The binder covers a helical surface of the lysozyme inhibitor LprI-like N-terminal domain-containing protein from Photorhabdus, where lysines and arginines surround a small hydrophobic patch. All structures here are computed, and each effect comes from comparing modelled interfaces rather than from measurement.

Target sequence: MKILFSIMIIFSSMAYAGQIDDSLDACLDKSFSTPDISLCYSNATDEWDKELNIEYKKLLNILDNNQRKELIRAQKSWLEYRDNYYSFLRDFYTRDGTMWGNLGAEKRMELVKEKVNNLKSLFDSVQPK

Starting binder, a 63-residue minibinder: VSVYSDDVFDALLDAIDEDPEDADDVEDLLDGFINSSEEEFLAGLTPSEREILEKAMRRAAER

Structure prediction before any mutation:
Amino acid sequence: MKILFSIMIIFSSMAYAGQIDDSLDACLDKSFSTPDISLCYSNATDEWDKELNIEYKKLLNILDNNQRKELIRAQKSWLEYRDNYYSFLRDFYTRDGTMWGNLGAEKRMELVKEKVNNLKSLFDSVQPK
Amino acid sequence: VSVYSDDVFDALLDAIDEDPEDADDVEDLLDGFINSSEEEFLAGLTPSEREILEKAMRRAAER
Repeated sequence: MKILFSIMIIFSSMAYAGQIDDSLDACLDKSFSTPDISLCYSNATDEWDKELNIEYKKLLNILDNNQRKELIRAQKSWLEYRDNYYSFLRDFYTRDGTMWGNLGAEKRMELVKEKVNNLKSLFDSVQPK
Repeated sequence: VSVYSDDVFDALLDAIDEDPEDADDVEDLLDGFINSSEEEFLAGLTPSEREILEKAMRRAAER
């Protein structure tokens, strides 16, 4: 119970982002059509977006009012960047009249995942050790 | 994303400090403001949130 229970708790508390990656990998392993693979990435992107909101709010809760205003403004700018970059990716992956939808879906997911990791890194950098 | 002027967004940000009793509601309103289309945002406003937004719009017009 002691060591195995501690290992299970550590995996659970550390692993929500790892859970998203594992669920994506399982989805991709059993998906063979372009629509099914794109759905795997879309679902993972939705999970990363939920994690983004969690990490964003965690960070807001430790900030003073001036810092909160700065972060809210930065997040607004990042969401505008994301939407423009998504538009570019749709155009970029429409090649020879054939849509490269799976690569586009993967790149859209990666953009959100990278932002989540950025916010986690900021939060972690100011925690007592 | 926002179809309102940057002045309305800035006034909502300033309300965090200027209206401390409303600060949690203002932060929730800002979350909706940056994450939703204008139609979704306006459709989801409570009467209290609408009053906060209208106050911010008046402040933006004065600045």

The binder's first helix lays F9, L13 and I16 along the target's stretch from N65 to K76, while D6, D10, D14 and D17 pair with the target's K69, R73 and K76. From the second helix, E27, L30 and I34 reach the target's R68, I72, Q75, K76 and L79. Each round makes a mutation in the parent, meaning the best binder so far.

## Round 1: I34D

I34, in the binder's second helix, packs against the target's Q75, K76 and L79. The binder with I34D should, by prediction, bind less avidly than the parent, which stays. No reliable pose emerges. An aspartate might seem a good partner for K76, but it probably cannot replace the nonpolar surface of isoleucine.

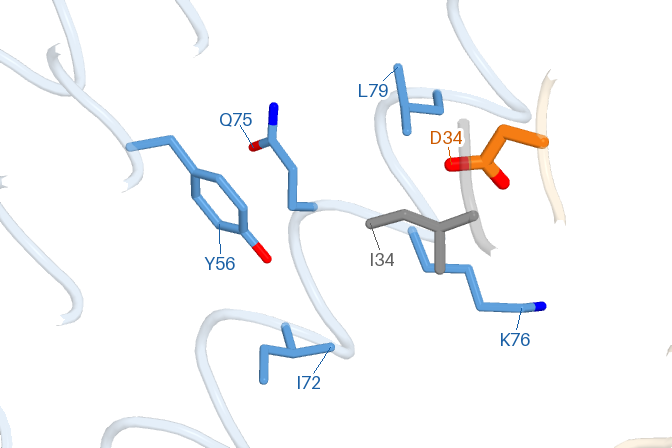
I34D near the target's Q75, K76 and L79, with the old side chain gray, the new one orange and target residues blue. The close-ups each come from a single predicted structure, whose polar contacts are dashed; the description keeps to bonds found in a majority of the models.

## Round 2: E27I

E27, also in the second helix, forms a salt bridge with the target's R68. In the E27I variant, the predicted association is far stronger than in the parent, and the mutation is carried forward. I27 packs against R68, while the binder's D17 loses its hydrogen bond to the target's N65. Exposed salt bridges often gain little over solvation, so covering the arginine's aliphatic stem may be worth more than pairing with its charge.

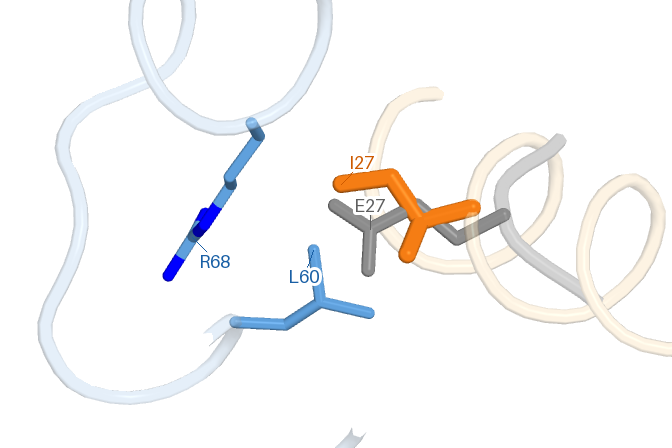
E27I with the target's L60 and R68.

## Round 3: L30F

The binder's L30 rests on the target's I72. Should L30F be adopted, the target is expected to be held much more weakly, so leucine stays. F30 still meets I72, but the binder's I34 loses contact with the target's K76. The rigid ring may be too bulky here, shifting the neighbouring turn of helix.

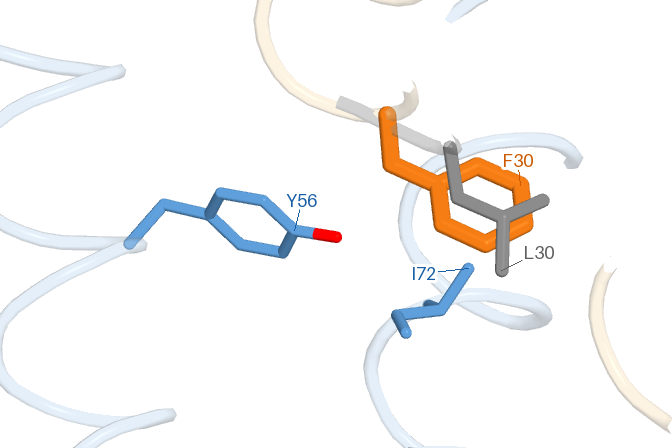
L30F with the target's Y56 and I72.

## Round 4: A23L

A23, in the binder's second helix, has no consistent contact with the target. With A23L, recognition is predicted to improve, and this variant becomes the parent. L23 just grazes the target's N65 and R68. It may extend the nonpolar cover beside I27, although such light contact is a thin explanation.

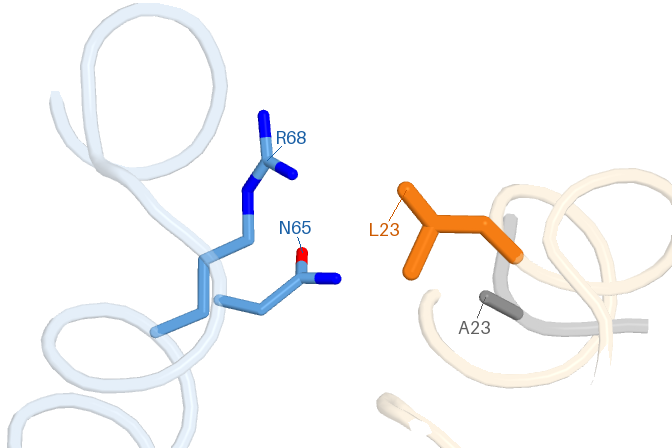
A23L with the target's N65 and R68.

## Round 5: L30F

The leucine that sits on the target's I72 is again changed to phenylalanine, now with L23 present. This binder should bind far less avidly than the parent, according to the prediction, and is dropped. It cannot be placed with confidence, which fits the idea that the ring does not suit the space.

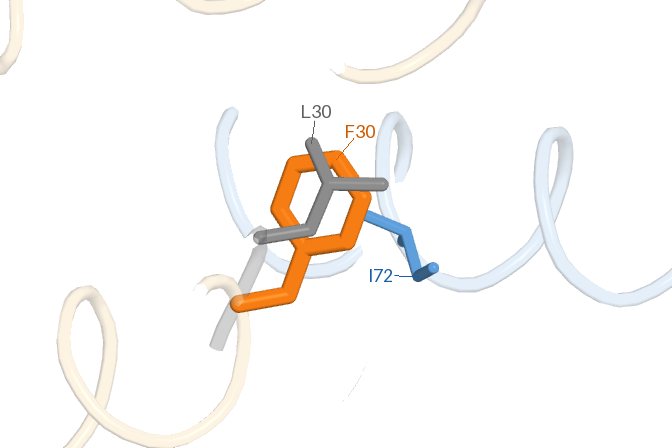
L30F with the target's I72.

## Round 6: V3P

V3 lies in a loop near the binder's N-terminus and makes no lasting target contact. In the V3P variant, the modelled association is stronger than in the parent, so proline is carried forward. P3 makes no lasting contact either, leaving the gain unexplained by the interface. Proline could stiffen the approach to the first helix, but that is conjecture.

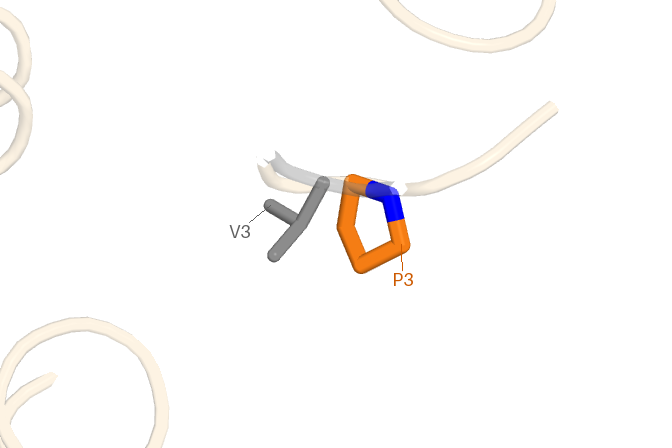
V3P, with no target residue close enough to draw.

## Round 7: F33N

In the parent, F33 of the second helix lies against the target's K76. With F33N, the target is predicted to be held more weakly, and phenylalanine stays. N33 has no steady partner on the target. A short, polar amide presumably cannot cover the lysine's methylene chain as a broad ring does.

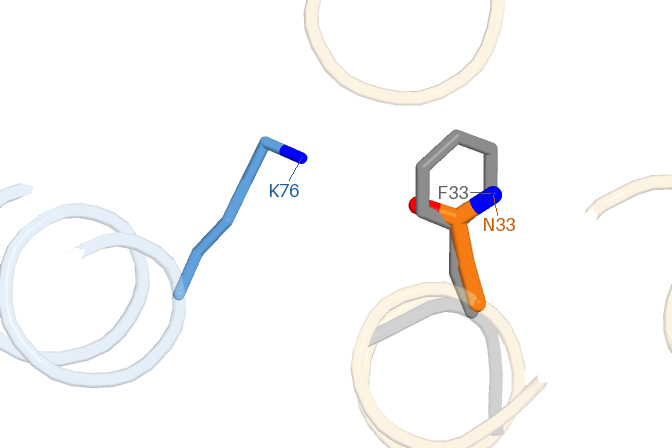
F33N with the target's K76.

## Round 8: D17S

D17, in the binder's first helix, forms a salt bridge with the target's K69. Should D17S be made, recognition is expected to deteriorate sharply, so the parent stands. S17 hydrogen-bonds to K69, but a neutral hydroxyl is apparently a poor substitute for a carboxylate. Unlike the pair removed at position 27, this one seems to matter.

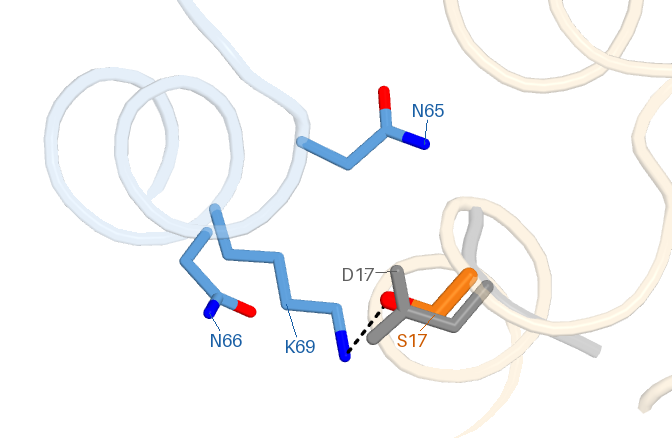
D17S with the target's N65, N66 and K69.

## Round 9: I34D

Aspartate is tried at position 34 in the current parent, where isoleucine still contacts the target's Q75, K76 and L79. The mutant is predicted to bind far less avidly and is set aside. Again there is no trustworthy pose. The gains elsewhere do not seem to offset putting a charge against this partly nonpolar surface.

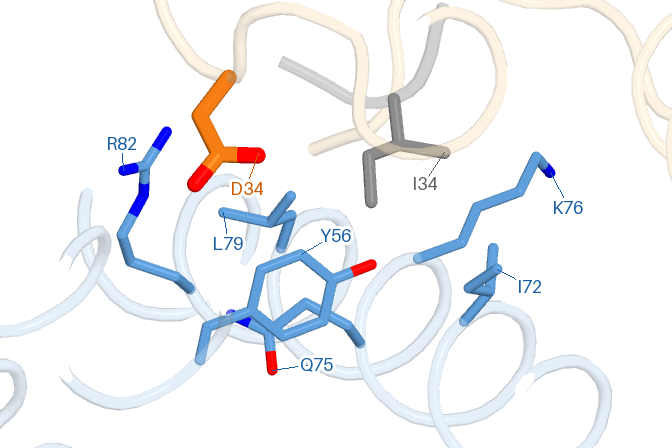
I34D, laid onto the earlier design's pose, with the target's Q75, K76, L79 and R82.

## Round 10: E62A

E62 belongs to the binder's fourth helix and has no regular target contact. In the E62A variant, the computed association is about as strong as in the parent, which is retained. A62 also stays clear of the target, though the binder's L13 picks up contact with the target's R73. This position is probably too remote to matter much.

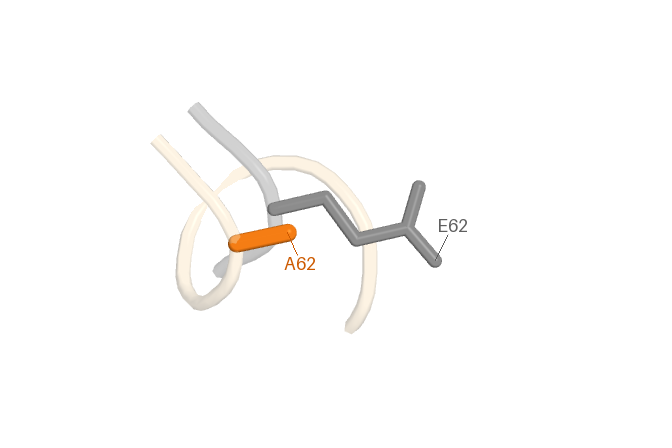
E62A, with no target residue near enough to show.

## Round 11: L30F

L30, packed on the target's I72, becomes phenylalanine in a parent that now also carries P3. The target is expected to be held far more weakly, and the mutation is not kept. The modelling settles on no convincing arrangement. The same result in different parents suggests a local problem of size and shape.

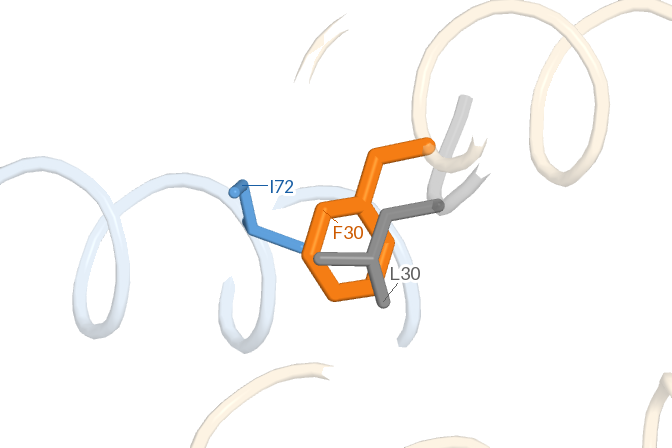
L30F beside the target's I72.

## Round 12: D31H

In the parent, D31 of the second helix makes a salt bridge with the target's K57. With D31H, predicted recognition continues essentially unaltered, and aspartate stays. H31 hydrogen-bonds to the target's N53 and packs against its Y56, while the binder's L13 gains contact with the target's R73. The new interactions plausibly make up for the lost charge pair.

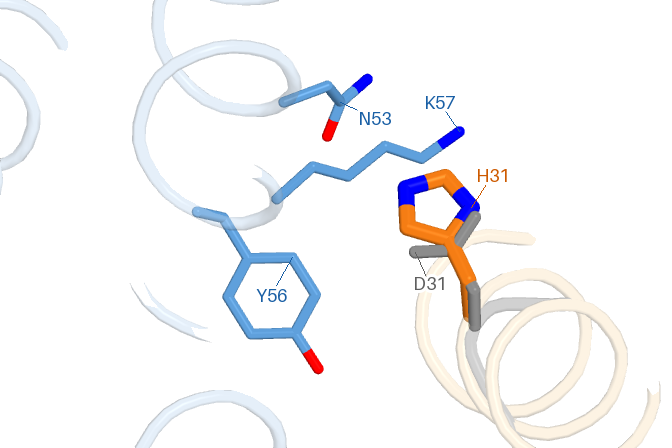
D31H with the target's N53, Y56 and K57.

## Round 13: I34M

Methionine replaces the isoleucine that meets the target's Q75, K76 and L79. The I34M binder should bind less avidly than the parent in the model, so it is passed over. M34 contacts the target's I72 and K76, giving up Q75 and L79, and the binder's F9 comes off the target's R73. Hydrophobicity alone seems insufficient, and the compact, branched shape of isoleucine probably counts too.

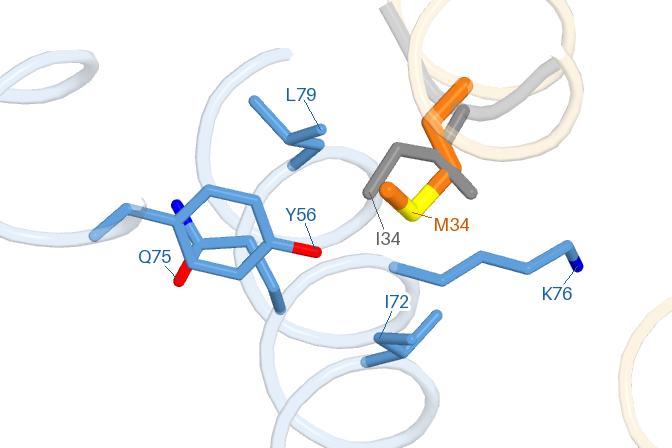
I34M with the target's I72, Q75, K76 and L79.

## Round 14: I34S

The same isoleucine, against the target's Q75, K76 and L79, now becomes serine. The predicted association is far weaker than in the parent, which remains in place. S34 only brushes K76 and L79. The binder's D17 regains its hydrogen bond to the target's N65, but D31 loses its salt bridge to the target's K57. Serine is likely too small and polar to fill the site.

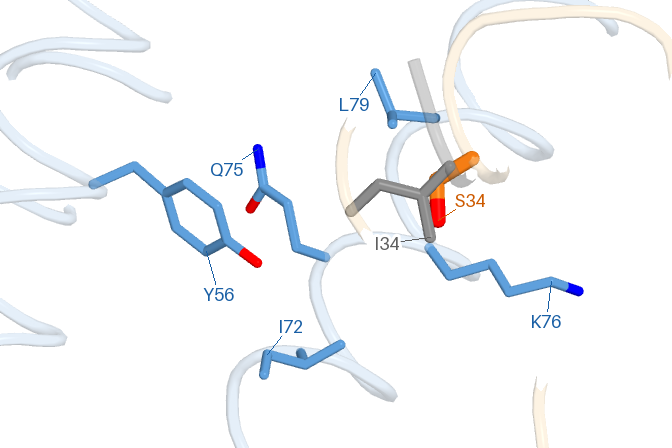
I34S with the target's Q75, K76 and L79.

## Round 15: D17Y

Tyrosine takes the place of D17, the binder's salt-bridge partner for the target's K69. Should D17Y be adopted, the modelled hold on the target will be much weaker, so aspartate is kept. The complex has no well-defined pose. Tyrosine removes the charge, as serine did, and its bulk may add to the difficulty.

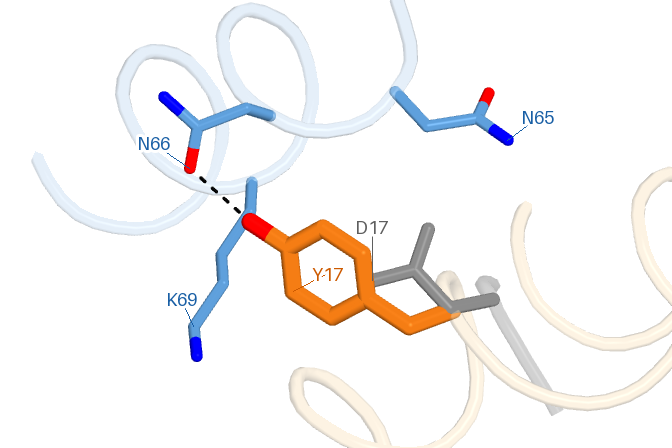
D17Y with the target's N65, N66 and K69.

## Round 16: F9D

F9, in the binder's first helix, packs against the target's I72, R73 and K76. With F9D, recognition is predicted to deteriorate greatly, and the parent is unchanged. No dependable binding mode is found. Despite the positive charges nearby, this spot probably needs a broad nonpolar group over I72 and the stems of its basic neighbours.

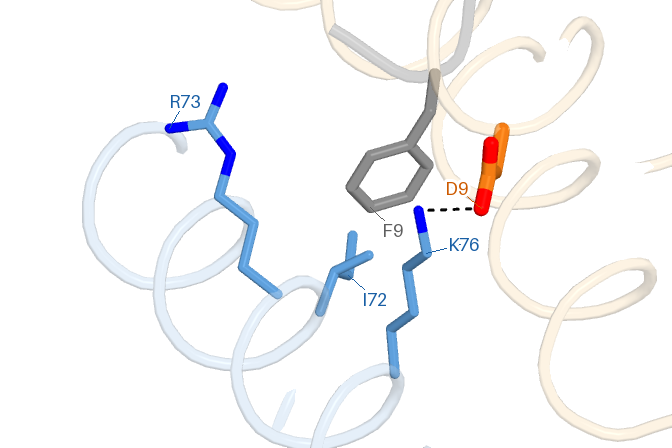
F9D with the target's I72, R73 and K76.

## Round 17: I16V

The binder's I16, in the first helix, lies against the target's N65 and K69. The I16V binder is expected to bind far less avidly than the parent and is discarded. Its position on the target is uncertain, so the contacts cannot explain the loss. Valine is only a methylene smaller, and that extra reach may support either the interface or the binder's own packing.

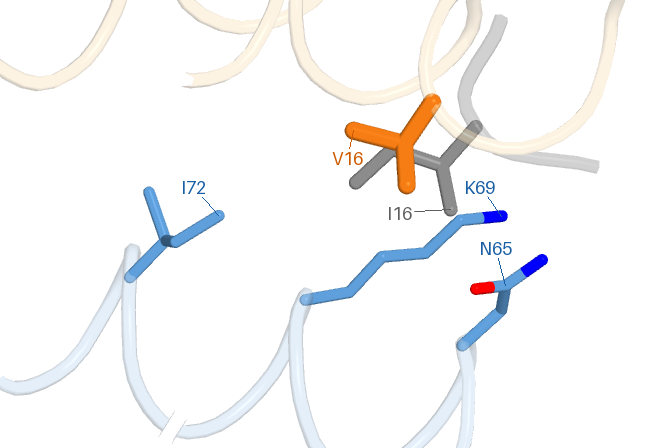
I16V with the target's N65, K69 and I72.

## Round 18: D17E

Glutamate replaces the aspartate paired with the target's K69. In the D17E variant, the computed association is weaker, and the parent stands. E17 keeps the salt bridge and also packs on K69, while the binder's L13 gains contact with the target's R73 and D14 pairs with K69. More contacts need not mean a better interface. The milder loss than with serine or tyrosine suggests that charge matters most, with the shorter acid fitting better.

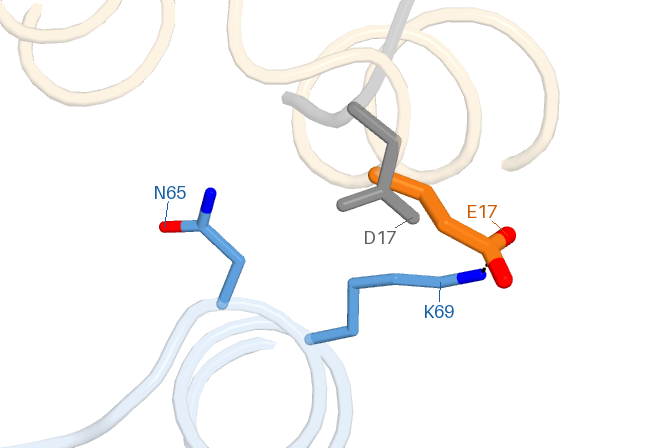
D17E with the target's N65 and K69.

## Round 19: L13I

In the parent, L13 of the first helix packs against the target's K69 and I72. With L13I, the target is predicted to be held about equally tightly, and leucine stays. I13 keeps those contacts and also touches the target's R73. The position appears to accept either branching pattern at this size.

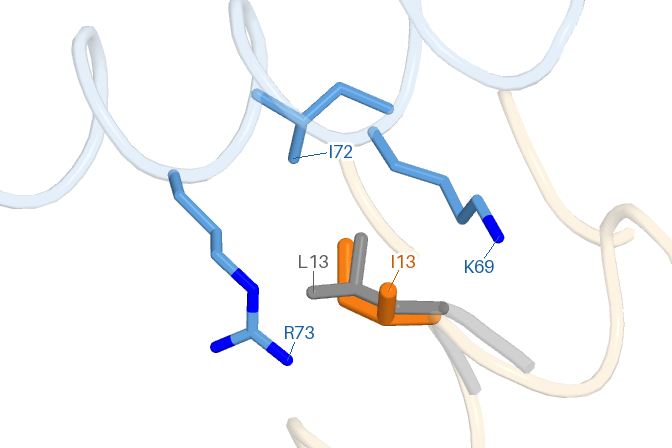
L13I with the target's K69, I72 and R73.

## What this target wants

The best design carries V3P, A23L and E27I. It is predicted to bind far better than the starting binder, with a confidently modelled interface.

Final binder: VSPYSDDVFDALLDAIDEDPEDLDDVIDLLDGFINSSEEEFLAGLTPSEREILEKAMRRAAER

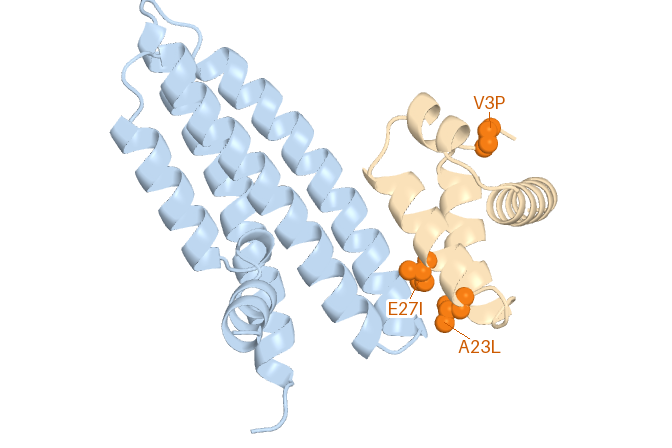
The final complex, with the target pale blue, the binder pale orange and side chains that differ from the start as orange spheres.

The predictions favor closely fitted nonpolar side chains over the target's I72 and L79 and along the stems of its basic residues. On the binder, that means phenylalanine at 9 and 33, leucine or isoleucine at 13, isoleucine at 16 and 34, and leucine at 30. Isoleucine at 27 gives the largest predicted gain, although its contact with the target's R68 is not a steady feature of the final model. Leucine at 23 and proline at 3 also help, for less clear reasons.

Around this core, the models favor aspartate at binder position 17, facing the target's K69. The binder's D6 and D10 pair with the target's K76 and R73 but are untested, and position 31 accepts aspartate or histidine.

The predictions argue against the polar replacements tried at 9, 33 and 34, a ring at 30, methionine at 34, a shorter side chain at 16, and neutralizing or lengthening D17. Basic as this surface is, they favor an acid only in selected places, and well-fitted hydrophobic packing across the middle.